The target was the antitoxin Xre/MbcA/ParS-like toxin-binding domain-containing protein.

Target sequence: MDILKLDTKTQSNLTLQLFKILENWHLEDIEQLKLLDLYGVIKPRHLCLYKNLYKLFDFDERLIKRTEIILGVSESLGTTFPINKEYGAIWLKRPVKKFKHKTPLELMLSGDTGMMRVWYFLDCTQGWKN

Starting nanobody, numbered sequentially along the chain: QVQLVETGGGLVQAGGSLRLSCAASGNLDGVLAMGWFRQAPGKQRELVAAIYLSGFLMYADSVKGRFTISRDNTKGSVYLQMNSLKPEDTAVYYCAARYILDDGRIYTYWGRGTQVTVSS

Here is the predicted structure of the unmutated complex.
Amino acid sequence: MDILKLDTKTQSNLTLQLFKILENWHLEDIEQLKLLDLYGVIKPRHLCLYKNLYKLFDFDERLIKRTEIILGVSESLGTTFPINKEYGAIWLKRPVKKFKHKTPLELMLSGDTGMMRVWYFLDCTQGWKN
Amino acid sequence: QVQLVETGGGLVQAGGSLRLSCAASGNLDGVLAMGWFRQAPGKQRELVAAIYLSGFLMYADSVKGRFTISRDNTKGSVYLQMNSLKPEDTAVYYCAARYILDDGRIYTYWGRGTQVTVSS
Repeated sequence: MDILKLDTKTQSNLTLQLFKILENWHLEDIEQLKLLDLYGVIKPRHLCLYKNLYKLFDFDERLIKRTEIILGVSESLGTTFPINKEYGAIWLKRPVKKFKHKTPLELMLSGDTGMMRVWYFLDCTQGWKN
Repeated sequence: QVQLVETGGGLVQAGGSLRLSCAASGNLDGVLAMGWFRQAPGKQRELVAAIYLSGFLMYADSVKGRFTISRDNTKGSVYLQMNSLKPEDTAVYYCAARYILDDGRIYTYWGRGTQVTVSS
């Protein structure tokens, strides 16, 4: 299955939105790199260069997929916790019974499968509605 | 500024098949995902299937194994092949596109919908 190429303007917009989300979740730089599957590729101290668009990500298929999931989780948290945006960040860090008392963040940090489990869990609350 | 036009809806007997098409036009540079939703009378609009830019696919449990979403990357067209149709699949089917705007907001464009009616 082919990936459509993103133009530079779209990649920059995605990058800025991505880090707005990750910072709103109060994640350490190492956690942000793990969610992006860039831990061990980009050093934590250099992550700020990408946040400011001084350096640009190479949006390959894997980074695009991680970005899509992060955007999806953020949107679903917004619909799940519409009054207080901070509850989404708190929910990510609290144990959930259906996840065998693991936190959603722990699942997401474990890789693609865990990230998808969290997104599917939240997507029952509507993912695409404006 | 994305416009979505659905075609392929109609009346079909249970067990039959239909293929829905969605033509997207306008500025497609910001499209992140396309998909199909459906709404039956008196029910909430629900996701049927989606295809993301990375190629990742999402299906509702009720349609897994019967419906297939696909995309023509060169035309910006998305298709829904619906096999083994049931009366419960009767609904208006809407094409949708997720789009990132210049200011970073993500917005969903919707088509007008196409009626699918499955008779027993």

Nothing was measured in the laboratory, and all structures and effects on binding are a model's predictions.

Round 1 changed the binder's tyrosine 99 to phenylalanine in CDR3, and predicted binding improved. Neither side chain made lasting contact with the target. Elsewhere, binder Asn73 gained a backbone-to-backbone hydrogen bond with target Ile3, and the backbone of binder Gly104 gained one with target Gln17. Removing the hydroxyl may therefore have helped indirectly, by altering how the binder settled. This variant became the running best.

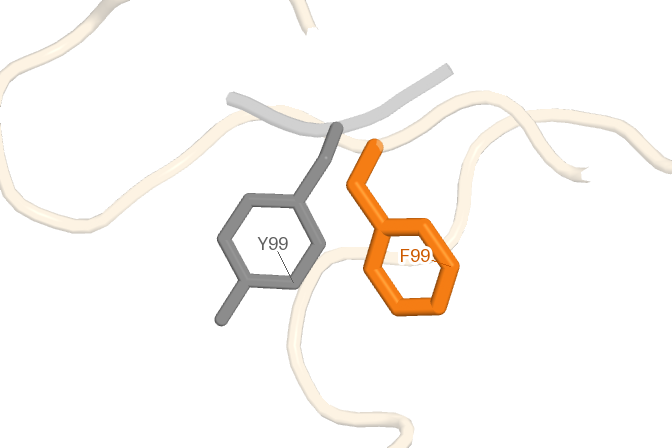
Tyrosine 99 to phenylalanine, with the old side chain gray and the new one orange; target residues, blue in the close-ups, are too distant to appear here. Throughout, dashed lines are the polar contacts of just the one model drawn; a bond that most other predictions lack is treated as absent in the text.

Round 2 combined two CDR3 edits, alanine 96 to tryptophan and isoleucine 100 to tryptophan. Predicted binding was greatly reduced. Binder Ala96 had rested against target Trp128, and binder Ile100 against target Asn13 and Leu14, but the variant could not be placed reliably. Either bulky ring may have crowded a site that had held a smaller side chain.

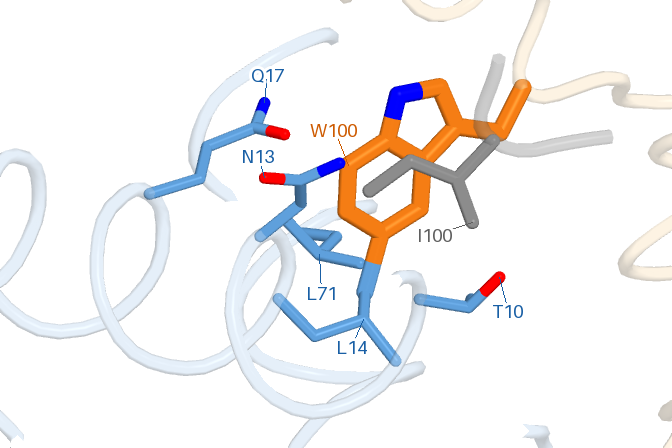
Isoleucine 100 to tryptophan, with target Thr10, Asn13, Leu14, Gln17 and Leu71.

In round 3, isoleucine 106 to glutamate and tyrosine 107 to arginine, both in CDR3, sharply reduced predicted binding. Binder Ile106 had only grazed target Glu75, Gly127 and Asn130, and its replacement brought a negative charge close to Glu75, probably causing repulsion. Binder Arg107 kept little of the tyrosine's contact with target Asn130. The backbone hydrogen bonds from binder Gly104 to target Gln17 and from binder Thr108 to target Asn130 also disappeared.

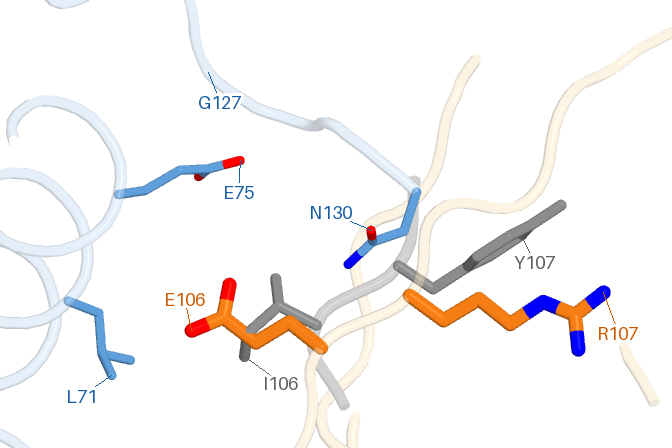
Isoleucine 106 to glutamate and tyrosine 107 to arginine, with target Leu71, Glu75, Gly127 and Asn130.

Round 4 paired leucine 32 to isoleucine in CDR1 with phenylalanine 56 to lysine in CDR2, and predicted binding was much reduced. Binder Leu32 had nestled against target Leu14, whereas isoleucine, which branches nearer the backbone, only brushed target Leu14 and Leu71. Binder Lys56 still met target Met116, as the phenylalanine had, but put a charge beside that nonpolar side chain. Hydrogen bonds from binder Arg98 to target Gly127 and from binder Asp102 to target Asn13 were lost. Either edit could have been responsible.

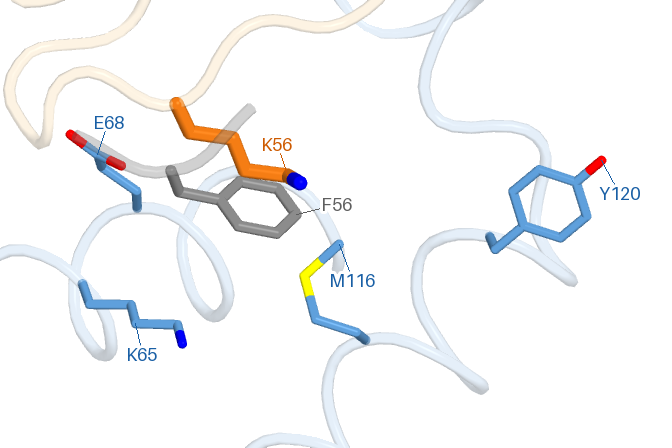
Phenylalanine 56 to lysine, with target Lys65, Glu68, Met116 and Tyr120.

Round 5 tested alanine 33 to isoleucine in CDR1 and isoleucine 100 to glutamine in CDR3. The result was a large reduction in predicted binding, with no dependable model of the complex. Binder Ala33 had lain against target Trp128, where a branched side chain may not have fitted. Glutamine may also have been a poor substitute for binder Ile100 against the hydrophobic target Leu14.

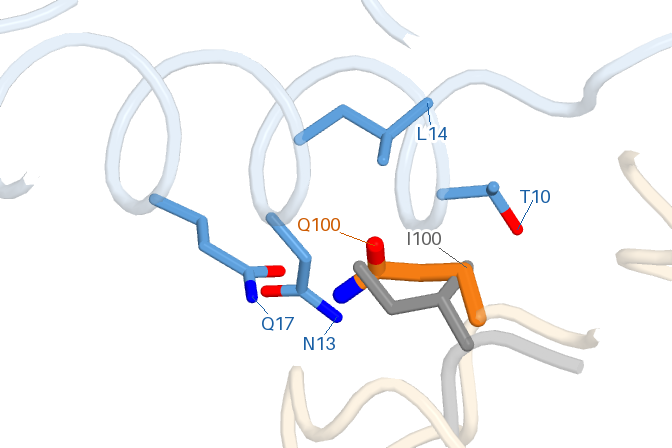
Isoleucine 100 to glutamine, with target Thr10, Asn13, Leu14 and Gln17.

With leucine 32 to alanine in CDR1 and leucine 53 to tyrosine in CDR2, round 6 heavily reduced predicted binding. The binder's position became uncertain. Alanine may have been too short to preserve the contact between binder Leu32 and target Leu14. Binder Leu53 had sat against target Leu4, Leu6 and Ile64, a nonpolar patch that may have accommodated a larger, hydroxyl-bearing ring poorly.

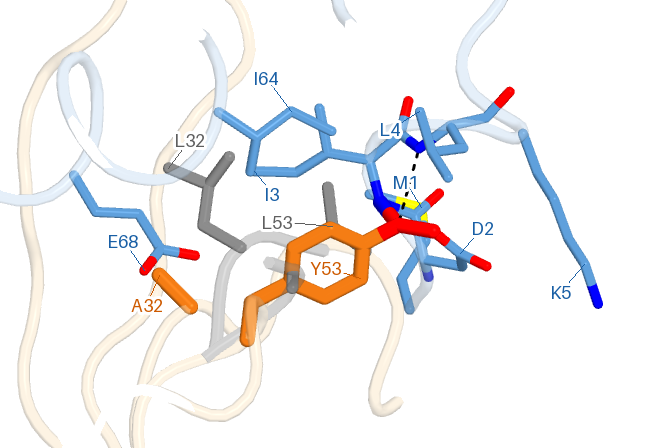
Leucine 53 to tyrosine and leucine 32 to alanine, with target residues including Ile3, Leu4, Ile64 and Glu68.

Round 7 introduced serine 54 to tyrosine in CDR2 and isoleucine 100 to leucine in CDR3. Predicted binding was strongly reduced. Binder Ser54 had touched target Ile64 and Lys65 and hydrogen-bonded to target Glu68 through both backbone and side chain. The tyrosine lay against target Glu61 and Ile64 and made neither bond. Binder Leu100 retained the contacts with target Asn13 and Leu14, so losing the bonds to Glu68 was the likelier cause, although the edits were not separated.

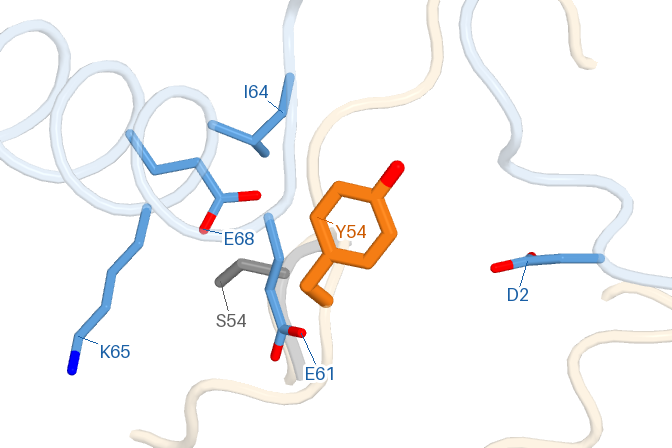
Serine 54 to tyrosine, with target Asp2, Glu61, Ile64, Lys65 and Glu68.

In round 8, tyrosine 52 to methionine in CDR2 accompanied alanine 96 to tyrosine in CDR3, and predicted binding was reduced by a wide margin. Binder Met52 kept the contacts with target Glu68 and Trp119 but lacked the tyrosine's hydrogen bond to target Trp128. The binder shifted, and neither its Tyr96 nor its Ala33 held on to Trp128. New contacts, including a hydrogen bond from binder Thr108 to target Glu75, apparently could not offset the disturbance around that tryptophan.

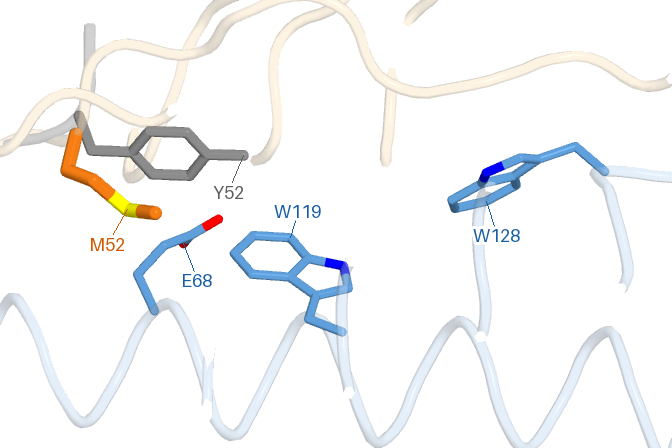
Tyrosine 52 to methionine, with target Glu68, Trp119 and Trp128.

Round 9 made neighboring CDR2 edits, leucine 53 to serine and serine 54 to glycine, which greatly reduced predicted binding. The binder adopted a different orientation, with its Ser53 just skimming target Tyr120 and its Gly54 making no consistent contact. Both positions had previously hydrogen-bonded to target Glu68. Removing the hydroxyl at position 54 together with the leucine's nonpolar contacts may have left the loop too loosely anchored.

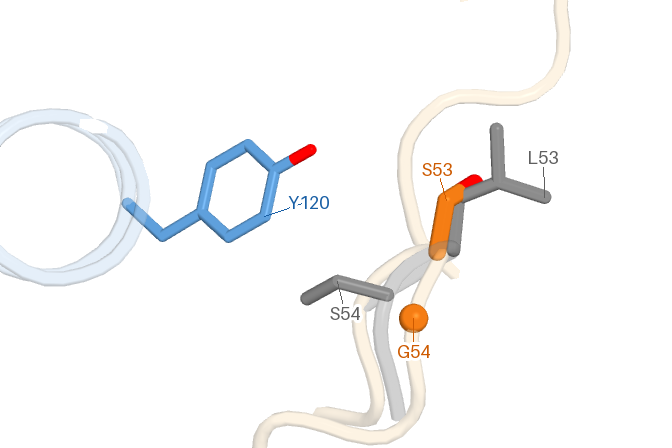
Leucine 53 to serine and serine 54 to glycine, with target Tyr120 and the old binder laid onto the new pose.

Round 10 changed glycine 35 to alanine in CDR1 and leucine 53 to phenylalanine in CDR2. Predicted binding was reduced. Binder Ala35 made fuller contact with target Trp128 than glycine had, and binder Phe53 kept the leucine's contacts and its backbone bond to target Glu68. However, binder Ala50, Ser54 and Asn73 lost touch with target Trp128, Ile64 and Leu4, respectively. The added bulk at either position may have displaced these neighbors.

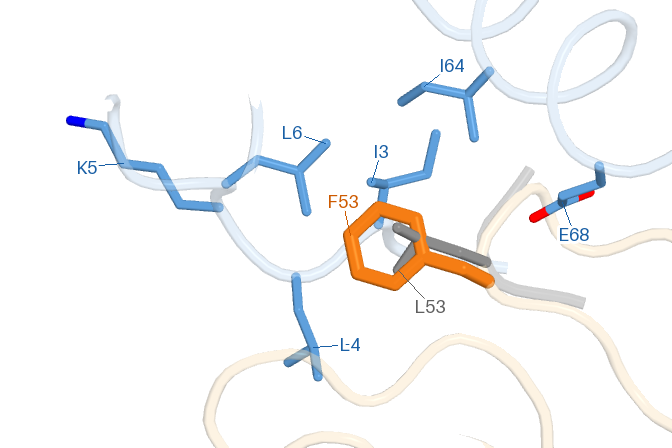
Leucine 53 to phenylalanine, with target Ile3, Leu4, Lys5, Leu6, Ile64 and Glu68.

Round 11 combined leucine 53 to glycine with phenylalanine 56 to methionine, both in CDR2, and predicted binding improved. Binder Gly53 gave up the nonpolar contacts but kept the backbone hydrogen bond to target Glu68. Where phenylalanine had met only target Met116, the flexible binder Met56 also reached target Lys65, Ile69 and Trp119. In the binder's framework, Gln44 gained contact with target Gln126, and the backbones of Arg45 and Leu47 hydrogen-bonded to target Gln126 and Thr125, respectively.

Binder Asp29 no longer lay near the like-charged target Asp7, although binder Tyr52 lost its hydrogen bond to target Trp128. These scattered changes suggested a better seating of the whole binder, which could not be credited to either edit alone. Both were carried forward with Phe99 as the running best.

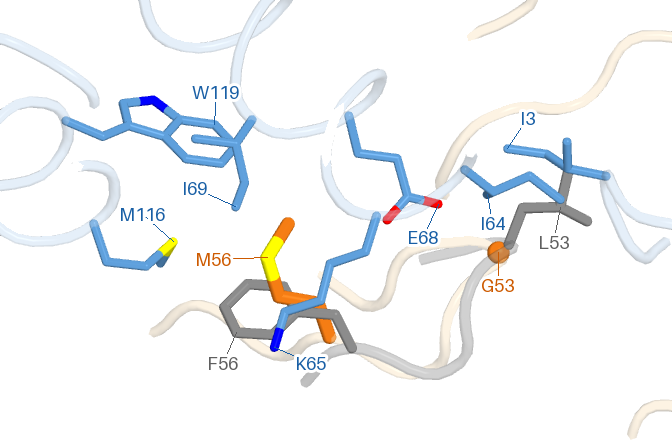
Phenylalanine 56 to methionine and leucine 53 to glycine, with target residues including Lys65, Glu68, Ile69, Met116 and Trp119.

In round 12, serine 54 to tyrosine in CDR2 and leucine 101 to arginine in CDR3 caused a large reduction in predicted binding. No trustworthy arrangement of the two proteins emerged. Binder Leu101 had contributed a backbone hydrogen bond to target Asn13, which arginine could in principle also make. As in round 7, suspicion fell on replacing binder Ser54, whose small side chain had bonded to target Glu68.

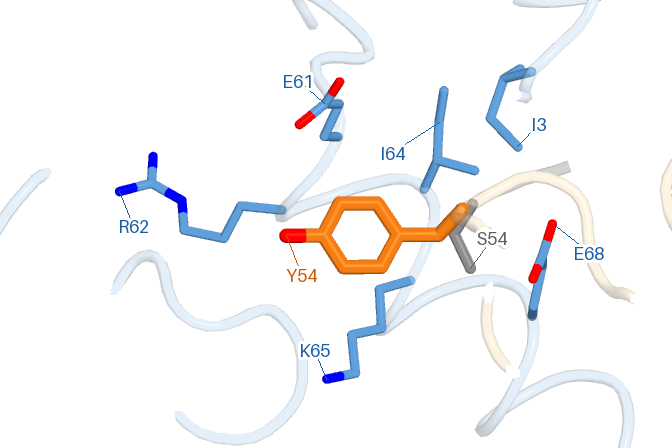
Serine 54 to tyrosine, with target residues including Glu61, Ile64, Lys65 and Glu68.

Round 13 changed only methionine 56 to asparagine in CDR2. Predicted binding was sharply reduced, and the binder could no longer be positioned with confidence. Its methionine had spanned target Lys65, Ile69, Met116 and Trp119. Asparagine was probably too short and polar for this largely hydrophobic site, a reading consistent with the poor showing of the lysine-containing variant in round 4.

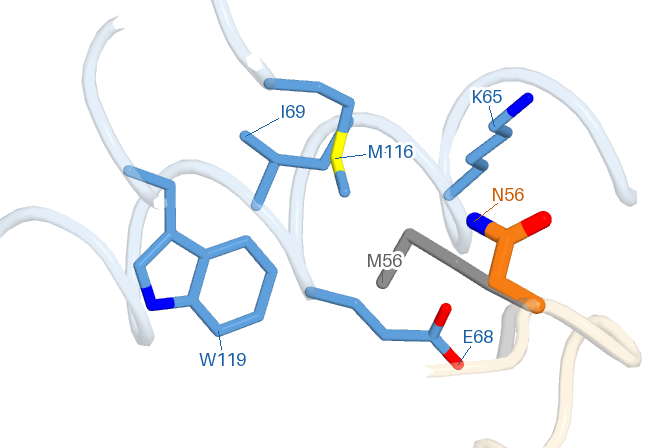
Methionine 56 to asparagine, laid onto the earlier design's pose, with target Lys65, Glu68, Ile69, Met116 and Trp119.

Round 14 paired tyrosine 52 to leucine in CDR2 with arginine 98 to proline in CDR3, and predicted binding was severely reduced. The modelled complex was unreliable. Binder Tyr52 had rested on target Glu68 and Trp119. Binder Arg98 had formed a salt bridge with target Glu75, while lying against target Trp128 and hydrogen-bonding to its backbone. Proline could supply neither the charge nor the hydrogen bond and may have distorted the loop, though losing the aromatic ring could also have mattered.

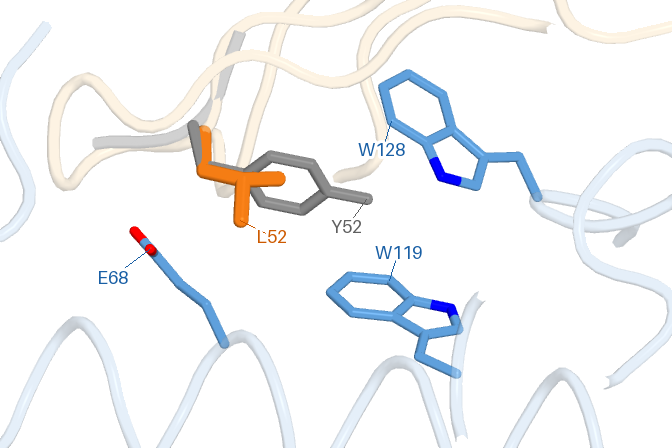
Tyrosine 52 to leucine, laid onto the earlier design's pose, with target Glu68, Trp119 and Trp128.

Round 15 tested methionine 58 to glutamine in CDR2 with isoleucine 100 to leucine in CDR3. Predicted binding was again much reduced, leaving the binder's placement in doubt. Binder Met58 had lain against target Trp119, Tyr120 and Cys124, a largely nonpolar surface probably ill suited to an amide. Leucine at binder position 100 had preserved the contacts with target Asn13 and Leu14 in round 7, but its own effect remained unknown.

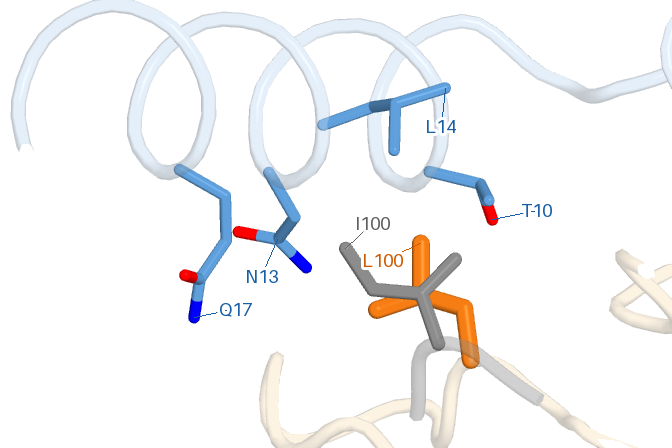
Isoleucine 100 to leucine, laid onto the earlier design's pose, with target Thr10, Asn13, Leu14 and Gln17.

In round 16, leucine 32 to phenylalanine in CDR1 greatly reduced predicted binding. The ring kept the contact with target Leu14 and added one with target Leu71. However, binder Gln44, Arg45 and Leu47 lost the interactions with target Thr125 and Gln126 gained in round 11. The larger side chain may have tilted the binder, trading those framework contacts for a small local gain.

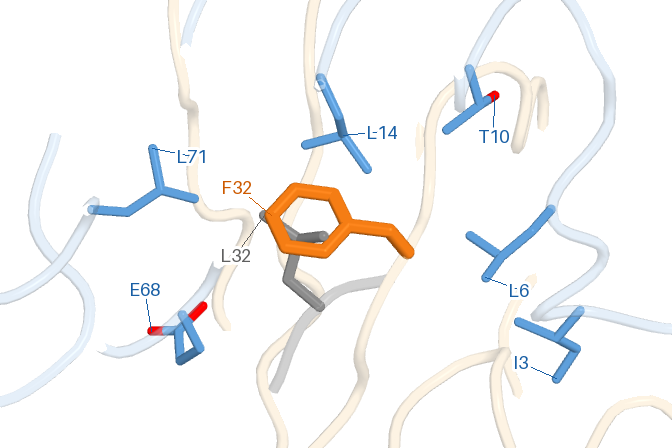
Leucine 32 to phenylalanine, with target Ile3, Leu6, Thr10, Leu14, Glu68 and Leu71.

The best design overall came from round 11 and carried tyrosine 99 to phenylalanine, leucine 53 to glycine and phenylalanine 56 to methionine. Its predicted binding was greatly improved over the start, and its interface was modelled with confidence.

Final sequence: QVQLVETGGGLVQAGGSLRLSCAASGNLDGVLAMGWFRQAPGKQRELVAAIYGSGMLMYADSVKGRFTISRDNTKGSVYLQMNSLKPEDTAVYYCAARFILDDGRIYTYWGRGTQVTVSS

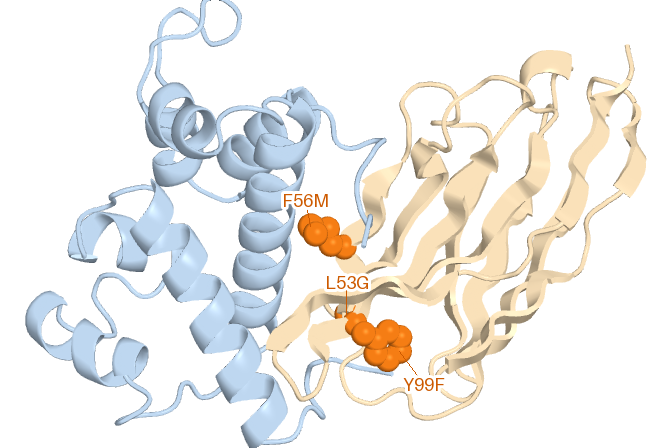
The whole final complex, with the target pale blue, the binder pale orange and side chains that differ from the start as orange spheres.

For this target, the predictions favored enclosing its Trp128 with small binder residues at Ala33, Ala50 and Ala96, alongside Phe37, Arg98, Thr108 and Trp110. Binder Arg98 also supplied a positive charge for target Glu75. In CDR2, they favored Gly53 and the small, polar Ser54 bonding to target Glu68, an aromatic Tyr52 against target Trp119, and long, flexible, nonpolar side chains at Met56 and Met58 over the surface around that tryptophan. Medium-sized aliphatic side chains at binder Leu32 and Ile100 covered target Leu14, and phenylalanine was preferred to tyrosine at binder position 99. Backbone hydrogen bonds from CDR3 to target Asn13, Gln17 and Asn130, and from the framework to target Thr125 and Gln126, completed the interface.

The clearest edits to avoid, each predicted in isolation to reduce binding, were asparagine at binder position 56 and phenylalanine at 32. Paired edits argued more tentatively against added bulk around target Trp128, a negative charge near target Glu75, a polar side chain at binder position 58, and replacing binder Tyr52, Ser54, Arg98 or Ile100.